The target is a bacterial EPSP synthase, an enzyme of the shikimate pathway to aromatic amino acids, and the sequence used here may represent a single domain. The binding site is a largely helical surface on which hydrophobic side chains lie among charged residues, with a strand and loops at its edges.

Target sequence: MIRPQKLHNIEIPEELIPNIIDEIPILSILAARSEGTLVLRHASELRFKESDRIKAIVQNLRQIGVEVEEFEDGFQVCGPQSFKGGKITTFGDHRIAMSFAIADLLSDEPIEPDDPDCAAVSFPDFYHILKSVVQA

The starting design is a helical minibinder of 80 residues: MKKLKKILKKALKIAKENGEISEDEEKITEEFIDELLEVEENAPKSEIRRKIIEVYLKYVRKYGPIPIFSLLLIIFFAGL

This is the structural model for those sequences.
Amino acid sequence: MIRPQKLHNIEIPEELIPNIIDEIPILSILAARSEGTLVLRHASELRFKESDRIKAIVQNLRQIGVEVEEFEDGFQVCGPQSFKGGKITTFGDHRIAMSFAIADLLSDEPIEPDDPDCAAVSFPDFYHILKSVVQA
Amino acid sequence: MKKLKKILKKALKIAKENGEISEDEEKITEEFIDELLEVEENAPKSEIRRKIIEVYLKYVRKYGPIPIFSLLLIIFFAGL
């Protein structure tokens, strides 16, 4: 039985999923540190990106000490929770790699990816924008 | 928040100069940044982070996806 916390839930309507699909990895990290529960459903498309991103998000959050419930078409995470660190698997997925590199900034112990270069190699446009901001 | 505001505004300016966003998208993005920065600074960080998610969802519901928003969320989250 799911807990009755509707007033603190952030449920994402099905029609909004296409608008946010690429931000779901970073949103999962943010949500784990946020007050309330992010409830994601209707997002089966995530399983067919660079990796199965639902599996990647759920597995890696659990690996760093975060309780998360997996659904066939999504997941939910109730925050705030601590990031305790640990080894995570990028699956060669640049958004997974970047999201958990950002999580490492707030982690009690290091978050160690299996492919530490994945984010840097896979994000040339992203790195270009960040470098331009720093130099400007 | 002052340093974060400068970084976010610079990121927007550079994206506009590089032709990566339209003028309409720039205006929407400026509103998004300003609203993110209005979040209560004295609140616990977990509540600030929740508000960031709520503001993000509000904007993408109203205006649809805007490509620069991923970068802005990352910058804001890293700056908290």

Its third helix lies against target residues including I10, L16, L30 and E35, while its fourth meets E23, I102 and F126, among others. Each step mutates the binder and compares the result with the template, the best design so far. Every structure and every gain, loss or neutral effect described here is estimated by computation, not measured.

The first step combines I53N, L71I and F77V, and the modelled interface deteriorates sharply. In the template, I53 rests against target I10, L30 and A31, L71 against target F126 and I129, and F77 against target I29, L30, R33, I102 and L106. The variant has no reliable pose. Making one hydrophobic side chain polar, reshaping another and shrinking a third probably removes too much packing, although their separate effects are unknown.

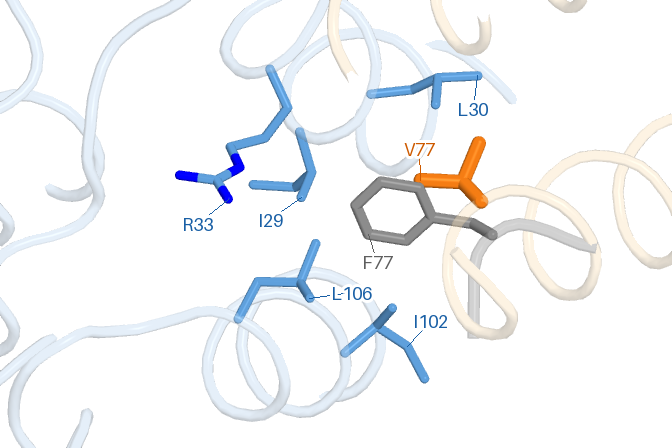
F77V near target I29, L30, R33, I102 and L106, with the variant laid onto the earlier pose, the old side chain gray, the new one orange and target residues blue. The close-ups each come from a single predicted structure, whose polar contacts are dashed; some don't hold up in repeat predictions, and the text doesn't count them.

With E20Y, the predicted effect is neutral. The glutamate sits in a binder loop and has no lasting contact, whereas the tyrosine reaches target F123. Aromatic rings often pack well together, but this pairing brings no evident benefit, and the template is retained.

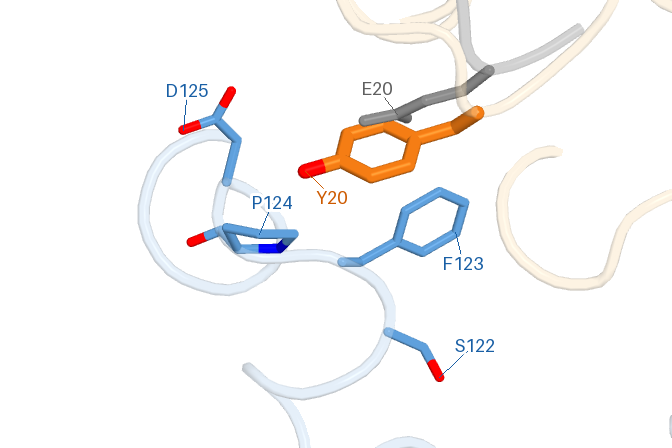
E20Y beside target S122, F123, P124 and D125, with the old binder laid onto the new pose.

A11M, in the first helix, leaves the modelled interface about as good as before. Methionine extends to target I129, where alanine had no steady contact, and binder L71 now meets target F123. These additions do not translate into a gain, so A11 stays.

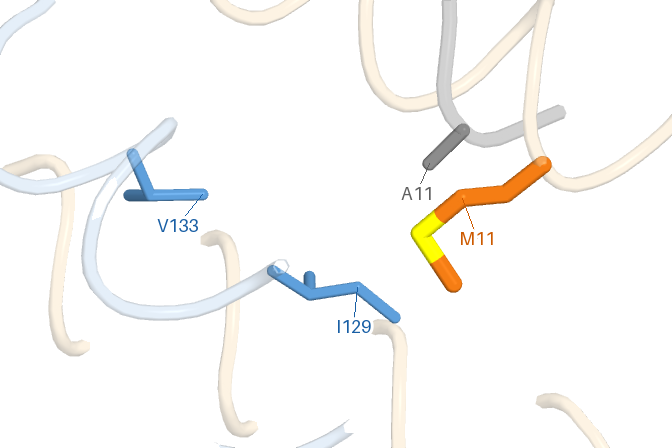
A11M with target I129 and V133.

The next step, K10N, also has a neutral predicted effect. Neither lysine nor asparagine engages the target consistently from this first-helix position, though binder L71 again picks up target F123. The lysine's charge appears dispensable here, and the template is unchanged.

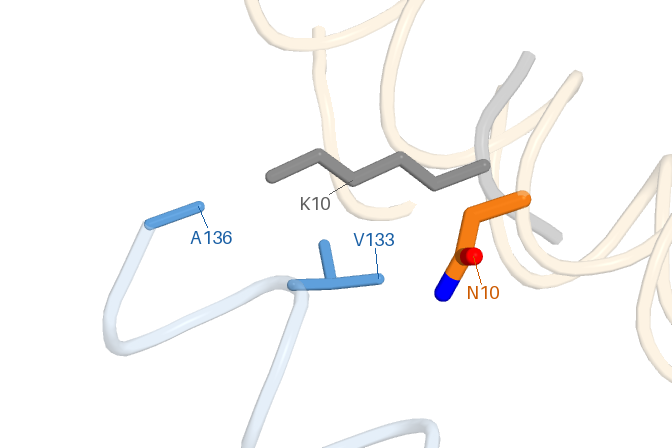
K10N with target V133 and A136.

Combining R50H, L57F and F77Q gives a poorer predicted binder. In the third helix, R50 hydrogen bonds to the backbone of target H8 and E35, while the shorter histidine only rests against target I10. F57 keeps target L16 but exchanges I20 for I12. Q77 retains only target L30 from the phenylalanine's broad patch, and binder V60 loses its backbone hydrogen bond to target N19. Both polar and hydrophobic losses may contribute, and the mutations are dropped.

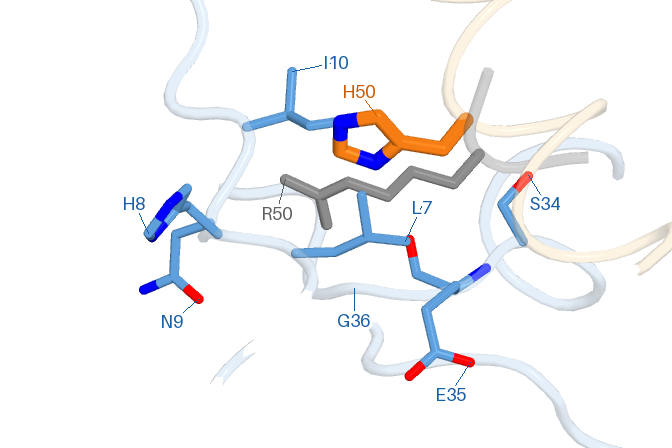
R50H among target L7, H8, N9, I10, S34, E35 and G36.

E54A has a negative predicted effect and is discarded. Neither side chain maintains a target contact from this position in the third helix, so the contacts offer no explanation. An influence on the binder's own structure or charge is possible.

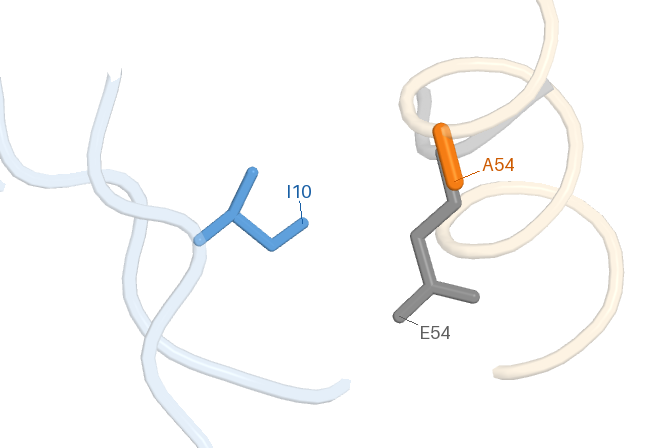
E54A and target I10.

With A78F, the modelled interface improves. The alanine, near the end of the fourth helix, only grazes target L105. Phenylalanine reaches a hydrophobic pocket formed by target I102, L105, L106, L130 and V134, and binder I75 gains contact with target F126. Some packing is lost, between binder R49, I53 and F77 and target R33, A31 and L106 respectively. Burying the ring plausibly outweighs these losses, and this variant becomes the template.

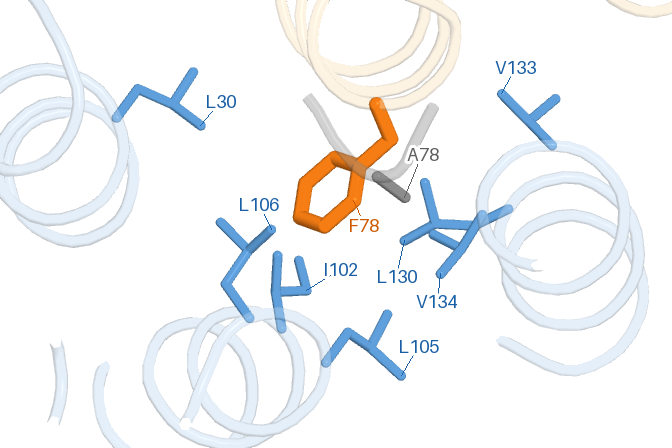
A78F among target L30, I102, L105, L106, L130, V133 and V134.

On this template, K10R has a strongly negative predicted effect. The lysine has no steady target contact, yet the arginine variant cannot be placed on the target with confidence. The contacts do not account for so large a response to a mutation that preserves charge. K10 is kept.

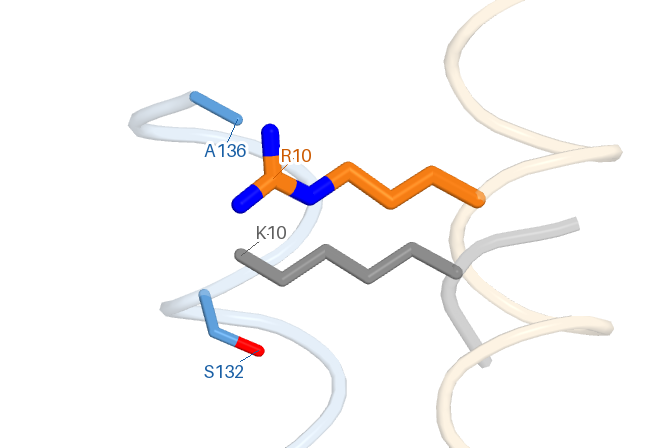
K10R with target S132 and A136.

I14E produces a poorer predicted binder and is set aside. The isoleucine, in the first helix, brushes target I129, while the glutamate finds no regular partner, and binder I75 loses target F126. A charge may be ill suited to this edge of the hydrophobic surface, or may disturb the binder's own packing.

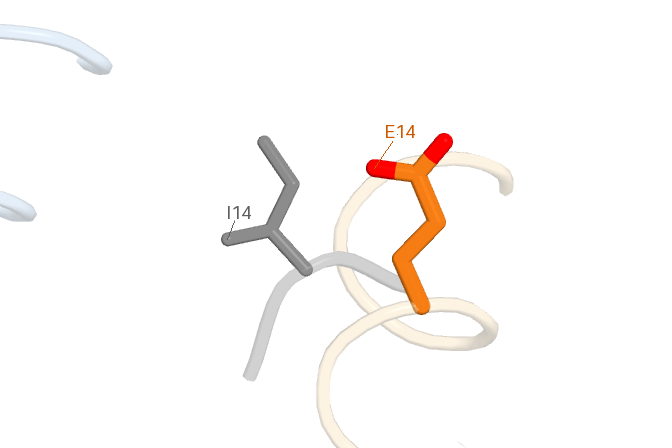
I14E, with the old binder laid onto the new pose and no target residue near enough to draw.

The modelled interface deteriorates with E30K, a charge reversal in the binder's second helix. Neither residue has a steady target contact, leaving the result without a direct structural explanation. The template keeps its glutamate.

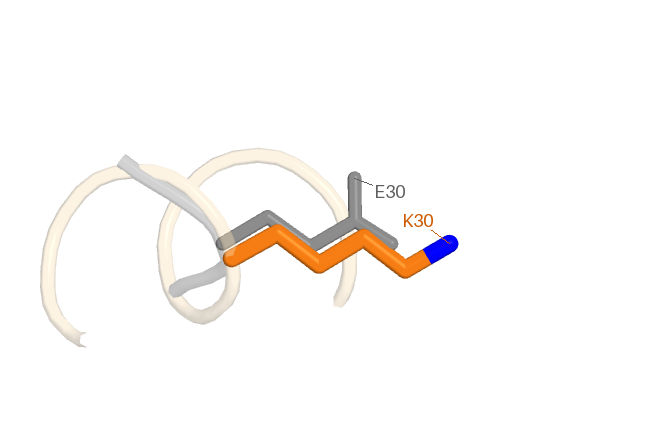
E30K, with no target residue close enough to show.

V60P, F77V and G79R together give a much poorer predicted binder, and the pose shifts. Proline, which tends to disrupt helices, loses the valine's backbone hydrogen bond to target N19 and its packing against target I20. Position 77 leaves target L30 and R33 for L130. R79 contacts target V134 and hydrogen bonds to its backbone, where glycine only skimmed V133.

Elsewhere, binder R49 gains packing against target L30 and R33, but binder L57 loses target I20, binder S70 loses its hydrogen bond to target E23, and binder E20 approaches the like-charged target D125. The new contacts apparently cannot offset this rearrangement, and none of the mutations is kept.

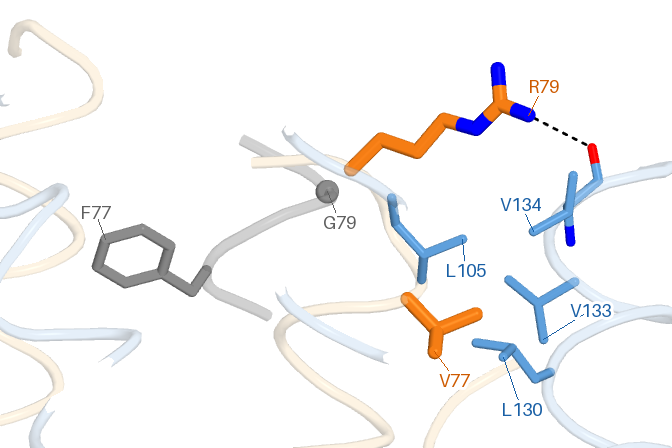
F77V and G79R near target L105, L130, V133 and V134, with the old binder laid onto the new pose.

For K3L, R49S and F77D, the predicted effect is strongly negative, and no dependable pose emerges. In the template, K3 lies just within reach of target A136, R49 touches target S34 while sitting near the like-charged R33, and F77 covers target L30 and R33. Serine could relieve that repulsion, but aspartate would put a charge against a leucine. This is a plausible cause, though the step does not isolate it. The template stands.

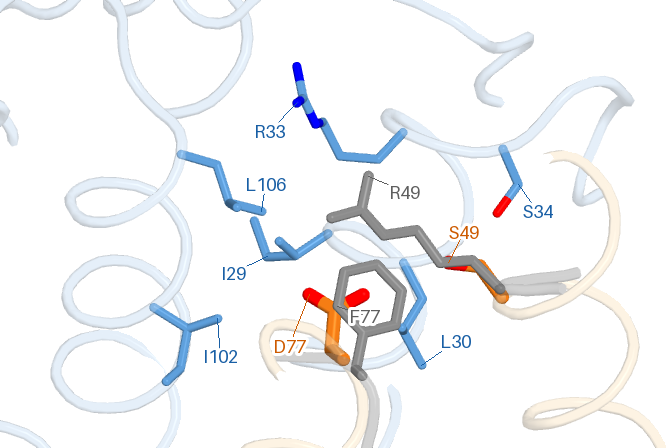
F77D and R49S with target I29, L30, R33, S34, I102 and L106.

E20L, F78I and G79F together yield a better predicted binder. L20 rests against target D125, where the glutamate had no stable contact and would bring a like charge. I78 retains only target L105 from the pocket, but F79 covers target V133 and V134, which glycine could scarcely reach. Binder K10, I14 and R49 gain packing against target V133, I129 and R33, while binder L57, I74 and I75 lose target I20, L130 and F126.

Hydrophobic coverage thus moves toward the target's C-terminal helix, which may explain the gain, though no single mutation can be credited. All three enter the template.

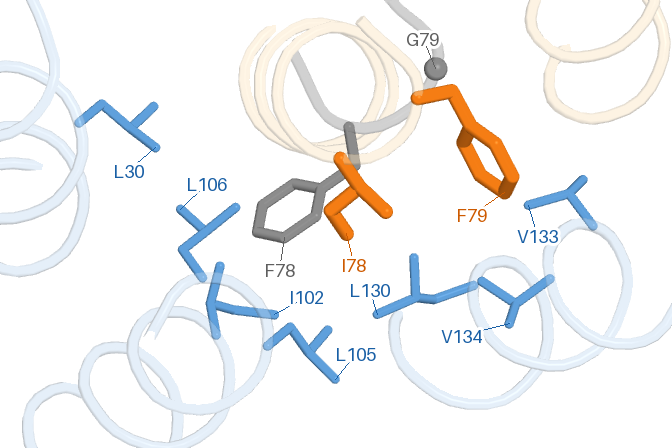
F78I and G79F among target L30, I102, L105, L106, L130, V133 and V134.

K10R is now tried in this new background, and its predicted effect is neutral. Arginine preserves the lysine's packing against target V133 and adds target A136, without earning a place in the template. The contrast with its earlier result shows that a mutation's predicted effect can depend on the surrounding sequence.

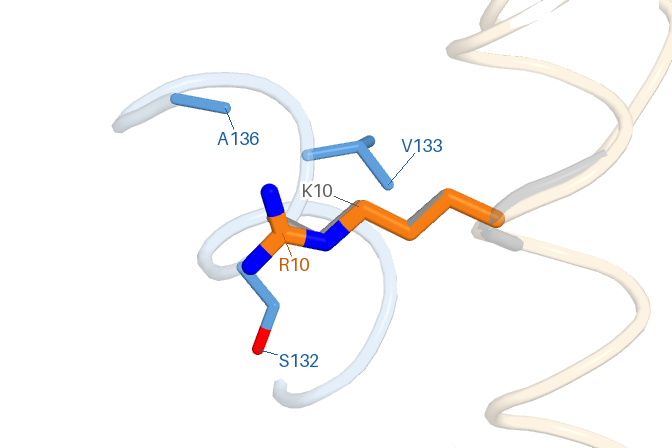
K10R beside target S132, V133 and A136.

With R50Y, Y56I and S70L, the modelled interface deteriorates greatly and the binder's placement becomes uncertain. In the template, R50 lies against target I10 and E35, Y56 against target L27, and S70 hydrogen bonds to target E23. Leucine cannot supply that bond, tyrosine removes a positive charge near an acidic residue, and isoleucine has less reach than the ring it replaces. Any of these could matter, and all are rejected.

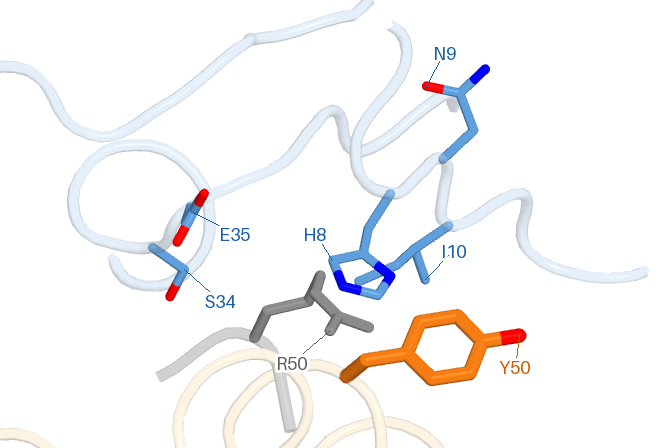
R50Y with target H8, N9, I10, S34 and E35.

I68M, in the fourth helix, has a negative predicted effect, so the isoleucine remains. Neither residue contacts the target steadily. Binder E47 is no longer close to the like-charged target E35, which would ordinarily help, so the contacts leave the decline unexplained.

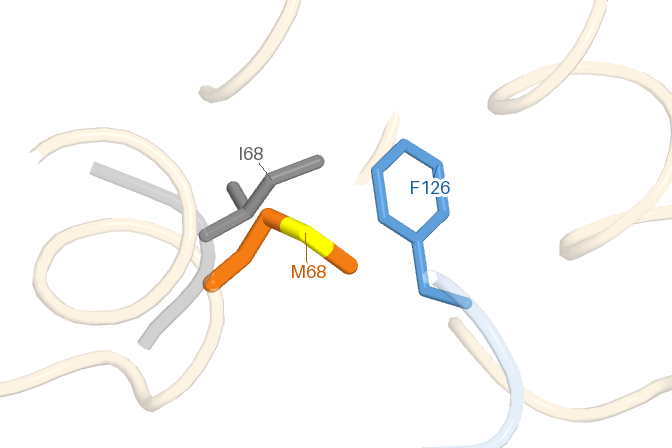
I68M near target F126.

Bringing K10R, I14E and I68M together results in a poorer predicted binder. R10 gives up the lysine's packing on target V133 and only grazes A136. E14 trades packing on target I129 for a hydrogen bond to target S132. M68 lightly touches target I129, and binder F77 regains target R33. The new hydrogen bond seems insufficient compensation, consistent with the earlier declines for I14E and I68M alone, and the template is retained.

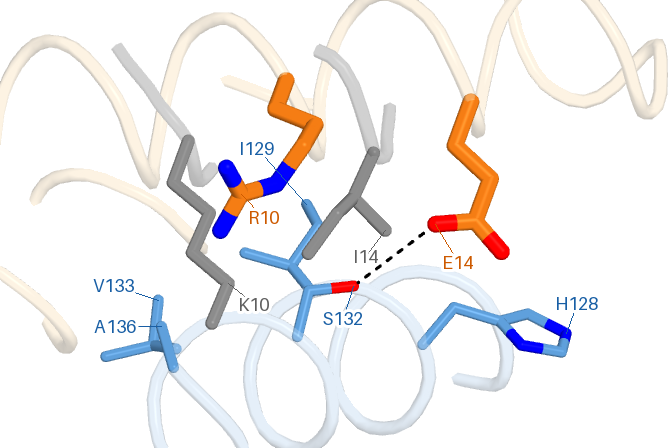
K10R and I14E with target H128, I129, S132, V133 and A136.

The best design carries E20L, A78I and G79F relative to the start. It is a much better predicted binder, and its interface is modelled with confidence.

Final sequence: MKKLKKILKKALKIAKENGLISEDEEKITEEFIDELLEVEENAPKSEIRRKIIEVYLKYVRKYGPIPIFSLLLIIFFIFL

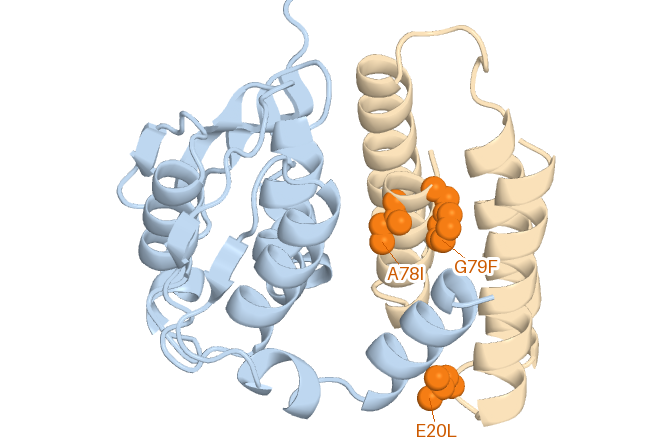
The final complex, with the target pale blue, the binder pale orange and side chains that differ from the start shown as orange spheres.

For this target, the predictions favor broad hydrophobic coverage from the binder's third and fourth helices. Binder I53, Y56 and L57 cover target I10, L30, A31, L27 and L16, while binder L71, I74 and F77 cover target F126, I129, I26, I102 and L30. The fourth helix is best ended with substantial nonpolar side chains: phenylalanine at 78, reaching the pocket around target L105, or better still I78 with F79 over target V133 and V134, accompanied by L20 in the loop. Binder I7 and I14 extend this coverage to target V133 and I129.

The favored design also keeps polar partners for the target's polar groups. Binder S70 hydrogen bonds to target E23, the backbones of binder S46 and V60 bond to target E35 and N19, binder R61 forms a salt bridge with target E15, and binder R50 lies beside target E35.

The predictions argue against glutamate at binder position 14. They also disfavor small or polar replacements for F77, replacement of R50 or S70, and proline at 60, although these were tested only in combinations. Binder E30, E54 and I68 are best retained despite having no steady target contact, and an added peripheral contact is not by itself enough to give a better predicted binder.